The target is cytochrome c from a Vulcanimicrobiota bacterium.

Target sequence: MLLSLSSLPALILGAPGATRAAASRADAGAVVRGRYLVLIGNCNDCHTPGWRDSDGTLPQSQWLTGNRIGFRGAWGTSYPANLRLEFQMLGEDQWAIAIRTRGGHPPMPWHDLRVLTPADRHAIYAFIKSLGGAGVPAPAALPPWREPATPYIETRPRNPSSAS

Starting nanobody, numbered sequentially along the chain: EVQLVESGGGTVQPGGSLRLSCEVSGTIIDFNQLGWDRQAPGKQRELVATIRLFGIIEYADSVKGRFAISRDKDKNTVYLEMNNLKPEDTAVYYCDVLPGFSIFGPGPWSWGQGTQVTVSS

Predicted complex (target, then binder):
Amino acid sequence: MLLSLSSLPALILGAPGATRAAASRADAGAVVRGRYLVLIGNCNDCHTPGWRDSDGTLPQSQWLTGNRIGFRGAWGTSYPANLRLEFQMLGEDQWAIAIRTRGGHPPMPWHDLRVLTPADRHAIYAFIKSLGGAGVPAPAALPPWREPATPYIETRPRNPSSAS
Amino acid sequence: EVQLVESGGGTVQPGGSLRLSCEVSGTIIDFNQLGWDRQAPGKQRELVATIRLFGIIEYADSVKGRFAISRDKDKNTVYLEMNNLKPEDTAVYYCDVLPGFSIFGPGPWSWGQGTQVTVSS
Repeated sequence: MLLSLSSLPALILGAPGATRAAASRADAGAVVRGRYLVLIGNCNDCHTPGWRDSDGTLPQSQWLTGNRIGFRGAWGTSYPANLRLEFQMLGEDQWAIAIRTRGGHPPMPWHDLRVLTPADRHAIYAFIKSLGGAGVPAPAALPPWREPATPYIETRPRNPSSAS
Repeated sequence: EVQLVESGGGTVQPGGSLRLSCEVSGTIIDFNQLGWDRQAPGKQRELVATIRLFGIIEYADSVKGRFAISRDKDKNTVYLEMNNLKPEDTAVYYCDVLPGFSIFGPGPWSWGQGTQVTVSS
């Protein structure tokens, strides 16, 4: 009986604890890789307030809570999302669809996200999900005709003669 | 491509009510933000009401308590119930949508052609 159940791809179906332990080890590996990918992918630069000022030393409890400083261009004003909150609502299938089909605004590097391997996509999802929810939603996006009342980074190149 | 069609505008007396509708069509997976803005004659365009991710609803101070925004997901339609209308509410009302899932930033904004609301005494 157990040998016939061993034809199942991952498990000896003797104990739920053994199945759960194997899944936990696989998730732990993905979480470790996801943390690395988040760091080198510069997700913290925009999605973690104070990241650059700290020279990348903020504790992980403060990571990816979104930002109140906007990025303004021809598209209007966008705010780095609170990924901690959004990933609590986001399923992994929705994540995979979003990064495969999205285009969007600078400085978000959509073209780089689209080339992630399925394993690295999963790793990023697993890591961000593992952080749990924290903070409040980032501010609402503003259309191009609305200038923000709060600080923002202008992303358009400026012509020096027009800047006076 | 997202297309929006506003309807329900018209002329009413002060204290009257109107219900604006905005049908959203085209290739849309989900939305980051849906809402209404308006432009009165000689005035700058202003935000009136929005629905954003997680069901957060925001109103301009000038319309709080009088206007209500809602969404019918089955009909892919956004509504603006306008009650106790005042002459100052006279404007062209635009439906706007910011499509896309918010985790990577929004897609491009889309707006309709607008619907005229006139409150005359």

All structures and binding effects here come from computation, not measurement.

Round 1 mutates the nanobody's Ser102 to His and Trp109 to Tyr, both in CDR3. The predicted interface is neither stronger nor weaker. His102 loses serine's hydrogen bond to the target's Glu86, and Tyr109 touches only Pro143, where tryptophan covered the target from Ala141 to Pro144. These losses don't explain the tie, and neither mutation is kept.

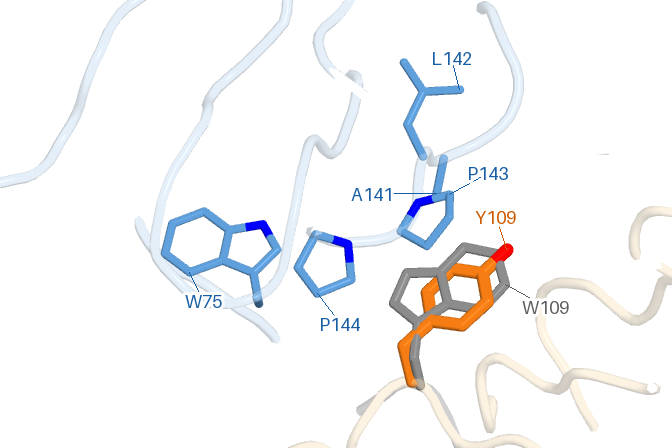
Trp109 to Tyr beside target Ala141 to Pro144, with the old side chain gray, the new one orange and the target blue. Dashes in these pictures mark polar contacts in a single prediction; some don't hold up in repeat predictions, and the text doesn't count them.

Round 2 changes Leu98 to Tyr and Trp109 to Phe in CDR3. Predicted binding is better than the starting design's. Tyr98 rests on the target's Ala141, which leucine only grazed, while Phe109 still covers Ala141, Leu142 and Pro143. Aromatic rings plausibly suit this nonpolar stretch, and both mutations carry forward.

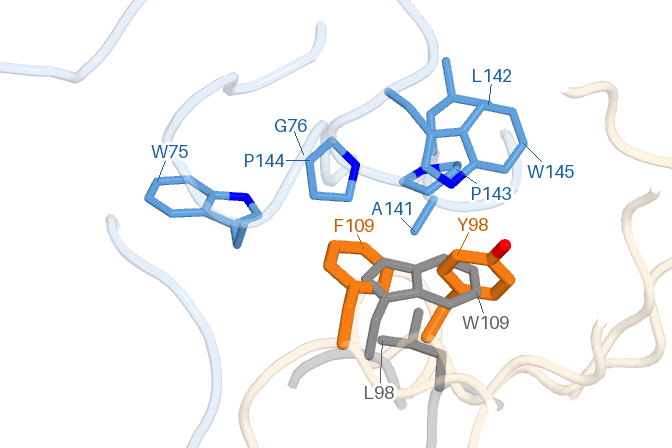
Leu98 to Tyr and Trp109 to Phe near target Trp75 and Ala141 to Trp145.

Round 3 combines Arg52 to Tyr and Phe54 to Tyr in CDR2 with Tyr98 to Ile and Gly107 to His. The modelled complex is far less stable. With no reliable pose, the cause is unclear, though Arg52's hydrogen bond to the target's Ala138 backbone and Tyr98's packing on Ala141 are both at stake. All four are dropped.

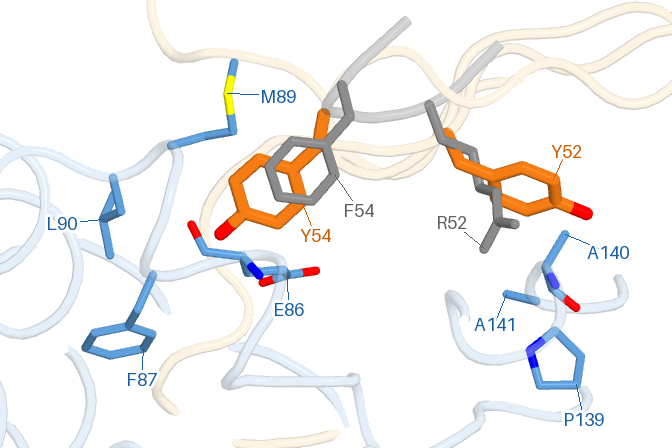
Arg52 to Tyr and Phe54 to Tyr, overlaid on the earlier pose near target Glu86, Met89 and Ala140.

Round 4 makes Phe104 to Leu and Pro106 to Gly in CDR3, and the predicted grip tightens. Leu104 lies against the target's Trp110, whereas phenylalanine met Ala98 and Arg102. Gly106 forms a backbone hydrogen bond to the target's His105, where proline had no consistent contact. Glycine's flexibility may help the loop settle, and the pair stays.

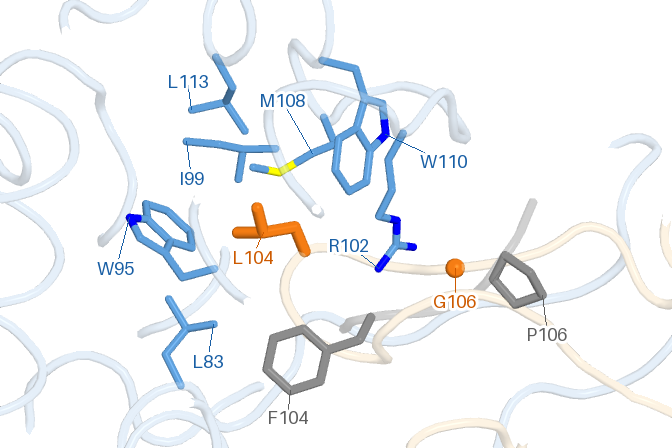
Phe104 to Leu and Pro106 to Gly near target Trp95, Arg102 and Trp110, with the old binder on the new pose.

Round 5 introduces Gly106 to Leu and Phe109 to Lys. The computed interaction weakens sharply, leaving no dependable pose. Leucine may restrict the backbone that bonded to the target's His105, and lysine's charge seems ill suited to Ala141, Leu142 and Pro143. Both are discarded.

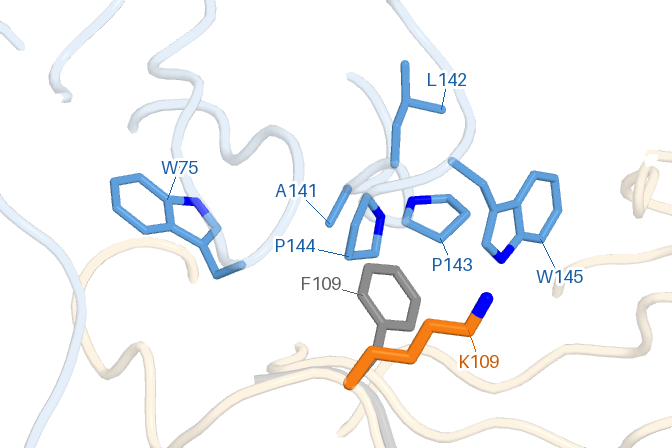
Phe109 to Lys, overlaid on the earlier pose beside target Ala141 to Trp145.

Round 6 tries Phe101 to Trp and Leu104 to Ile in CDR3. The predicted interface holds about the same strength. Trp101 keeps the target's Leu90 and trades Gln94 for Trp95 and Ala98, while Ile104 loses touch with Trp110. Gain and loss may cancel, and neither is kept.

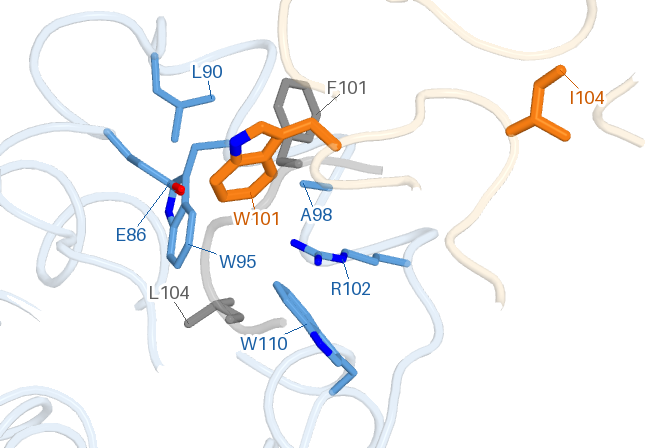
Phe101 to Trp and Leu104 to Ile near target Leu90, Trp95 and Trp110, with the old binder on the new pose.

Round 7 pairs Phe54 to Tyr with Ser102 to Asp. Predicted binding is on par with the best design so far, which stays in place. Tyr54 retains the target's Leu85 and Met89 but not Glu86 or Pro137. Asp102 gives up serine's hydrogen bond to Glu86, which is evidently dispensable here.

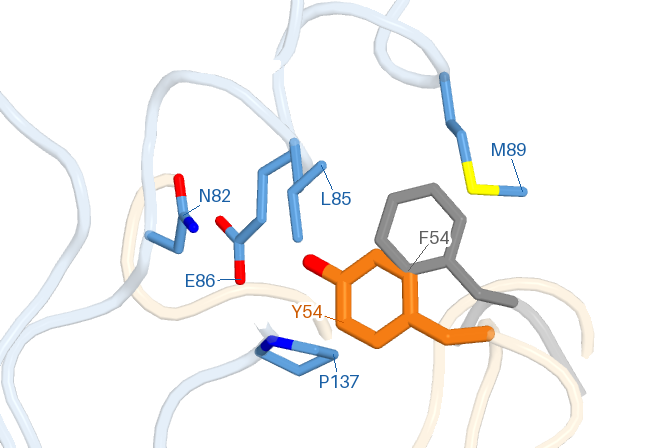
Phe54 to Tyr near target Leu85, Glu86, Met89 and Pro137.

Round 8 combines Phe54 to Tyr with Phe101 to Met. The modelled complex is about equally stable. This time Tyr54 hydrogen-bonds to the backbone of the target's Leu85 and Glu86, while Met101 keeps Leu90 but loses Gln94. Both positions seem to accept similar large side chains, but neither mutation is adopted.

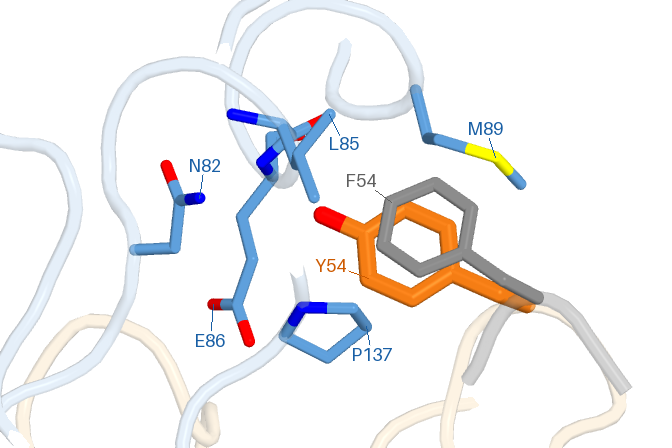
Phe54 to Tyr beside target Asn82, Leu85, Glu86 and Met89.

Round 9 makes Gly100 to Ala and Ile103 to Ala in CDR3. The predicted grip tightens. Ala100 only brushes the target, as glycine did. Ala103 loses the target's Leu83 but keeps Phe87 and the backbone hydrogen bond to Glu86. Nearby, the nanobody's Gly106 and Gly107 gain backbone hydrogen bonds to the target's Gly103 and His105, respectively. The benefit may come from how the loop sits, and both alanines carry forward.

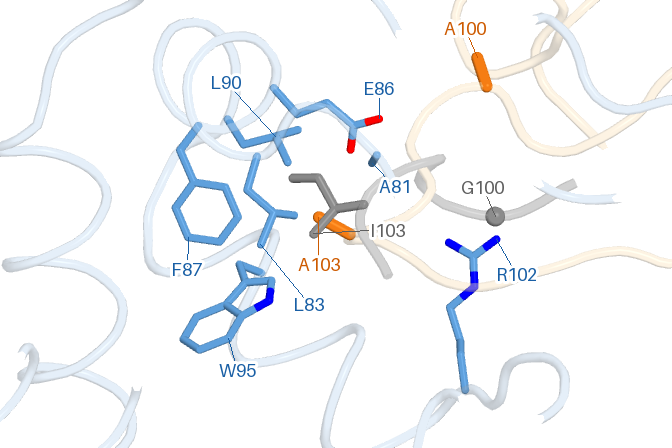
Gly100 to Ala and Ile103 to Ala near target Leu83, Glu86, Phe87 and Arg102.

Round 10 introduces Tyr98 to Pro and Gly105 to Asp. The computed interaction weakens greatly, and the pose shifts. Pro98 hardly reaches the target's Ala141 and lacks the hydrogen bond that tyrosine now makes to His105. Asp105 finds no lasting partner, where glycine skimmed the target's Gly103 and Trp110. Either could distort CDR3, and both are dropped.

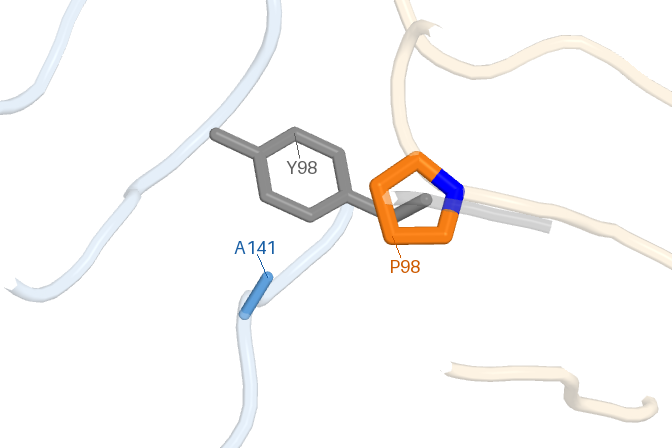
Tyr98 to Pro beside target Ala141, with the old binder on the new pose.

Round 11 brings Ile56 to Val in CDR2, plus Ser102 to Gln, Ala103 to Ile and Pro108 to Phe in CDR3. The predicted interface becomes stronger. Gln102, longer than serine, hydrogen-bonds to the backbone of the target's Tyr79 and Ala81. The restored Ile103 nestles against Glu86, Phe87, Leu90 and Trp95, so round 9 need not mean that smaller is better there. Phe108 meets the target's Trp75 and His105, where proline had no regular contact, while Val56 eases away from Pro137. All four are kept, with the credit undivided.

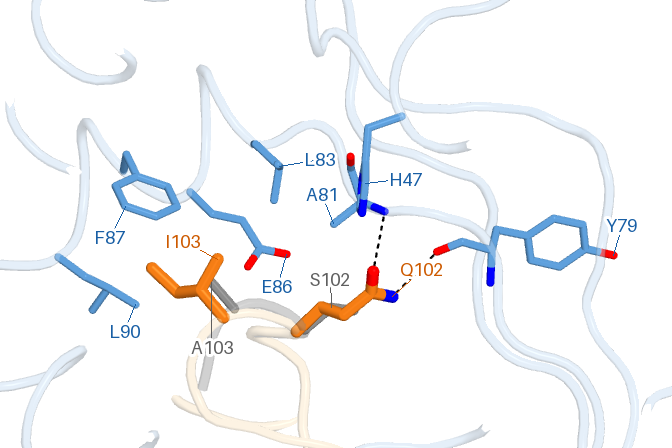
Ser102 to Gln and Ala103 to Ile near target Tyr79, Ala81, Phe87 and Leu90.

Round 12 changes Phe31 to Pro in CDR1 and Phe101 to Asp. Predicted binding is far worse than that of the best design so far. Position 31 had little contact to lose. Asp101 forms a salt bridge with the target's Arg102 but abandons Glu86, Met89 and Leu90, and the nanobody's Gln102 loses its bonds to Tyr79 and Ala81. The charge pair seems a poor trade for that packing, though proline may also hurt. Neither stays.

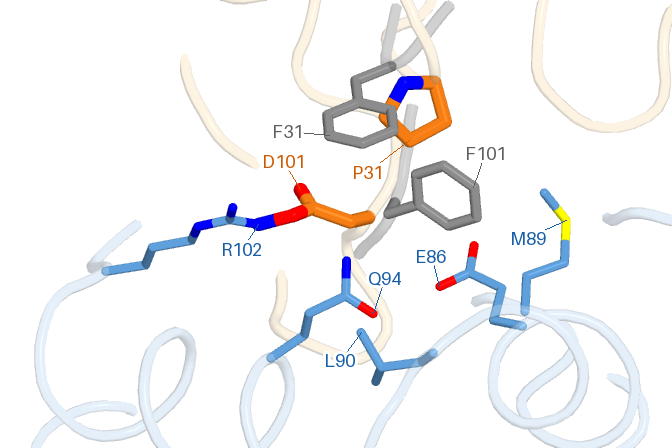
Phe31 to Pro and Phe101 to Asp near target Met89, Leu90, Gln94 and Arg102.

Round 13 makes Ile103 to His and Gly105 to Ile. The modelled complex is much less stable, with no trustworthy pose. Polar histidine may fit badly among the target's Phe87, Leu90 and Trp95, and isoleucine may crowd the space by Trp110. Both are set aside.

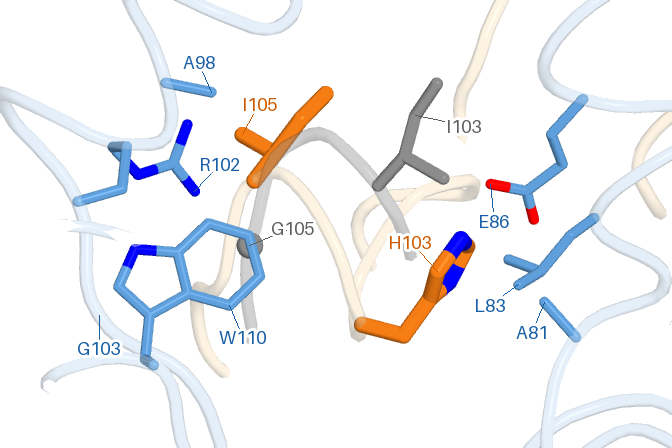
Ile103 to His and Gly105 to Ile, overlaid on the earlier pose near target Leu83, Glu86 and Trp110.

Round 14 tries Phe54 to Ala and Leu104 to Phe. The predicted grip loosens markedly. Ala54 keeps the target's Met89 but loses Leu85 and Pro137. Phe104 makes no stable contact, whereas leucine now sits against the target's Leu90, Gln94 and Ala98. Lost nonpolar packing is the likely cost, and both are dropped.

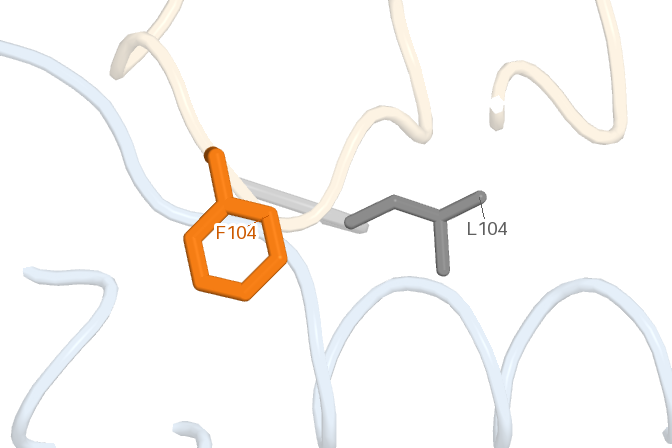
Leu104 to Phe, with the old binder on the new pose and no target residue near enough to draw.

Round 15 combines Leu53 to Tyr, Gln102 to Leu, Gly105 to Leu and Phe109 to Val. The computed interaction weakens severely, and no convincing pose emerges. The mutations replace Leu53, which lay against the target's Glu86, remove glutamine's hydrogen-bonding amide, add bulk at 105 and take away the ring at 109. None is kept.

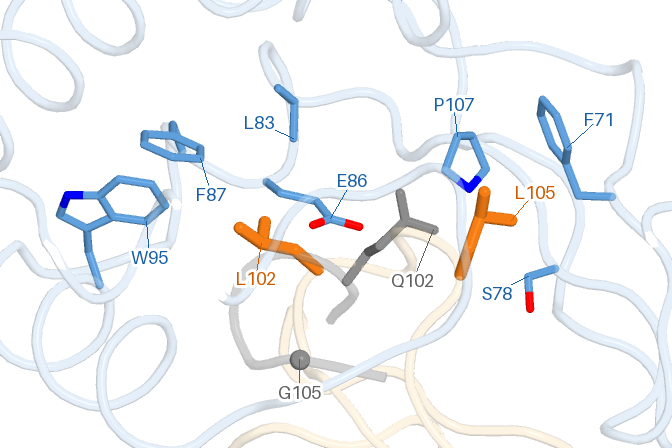
Gln102 to Leu and Gly105 to Leu near target Ser78, Leu83, Glu86 and Trp95.

Round 16 makes only Gln102 to Leu and Phe109 to Val. The predicted interface is far weaker, so this pair is damaging even without the other two. Leu102 loses the hydrogen bonds to the target's Tyr79 and Ala81, meeting Met108 and Trp110 instead. Val109 keeps phenylalanine's partners, but the pose shifts and framework Leu47 leaves the target's Pro143 and Trp145. Both mutations are discarded.

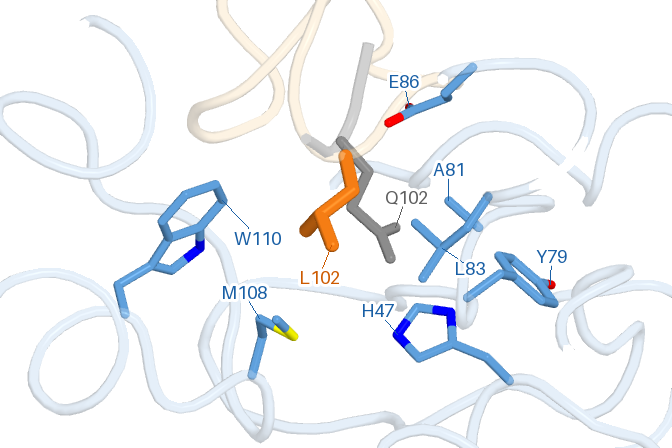
Gln102 to Leu near target Tyr79, Ala81, Met108 and Trp110.

The best design overall comes from round 11 and is predicted to bind far better than the start, with a confidently modelled interface. It carries Val56, Tyr98, Ala100, Gln102, Leu104, Gly106, Phe108 and Phe109.

Final sequence: EVQLVESGGGTVQPGGSLRLSCEVSGTIIDFNQLGWDRQAPGKQRELVATIRLFGVIEYADSVKGRFAISRDKDKNTVYLEMNNLKPEDTAVYYCDVYPAFQILGGGFFSWGQGTQVTVSS

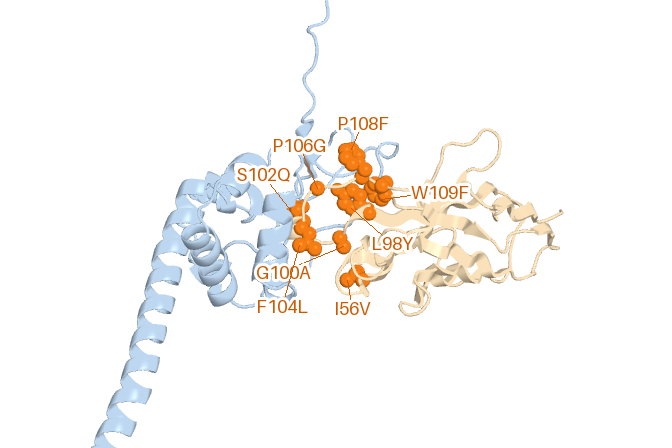
The final complex, with the target pale blue, the nanobody pale orange and side chains that differ from the start as orange spheres.

The predictions favor a binder that covers two largely nonpolar patches. On the target's helical surface from Leu85 to Ala98, they favor large side chains at nanobody positions 54 and 101, with aliphatic Ile103 and Leu104. Along the target's Ala141 to Trp145, they favor aromatic Tyr98 and Phe109, supported by framework Leu47 and Trp111. Phe108 adds a ring against the target's Trp75 and His105.

The favored polar contacts mostly involve backbone atoms: nanobody Gln102 to target Tyr79 and Ala81, Arg52 to Ala138, Gln33 to Ala141, and Gly106 and Gly107 to Gly103 and His105. The predictions argue against replacing the nanobody's glycines at 105 to 107, putting charge at 101 or 109, shrinking Phe54, or making 102 nonpolar. Each of those mutations came with others, so these cautions remain inferences.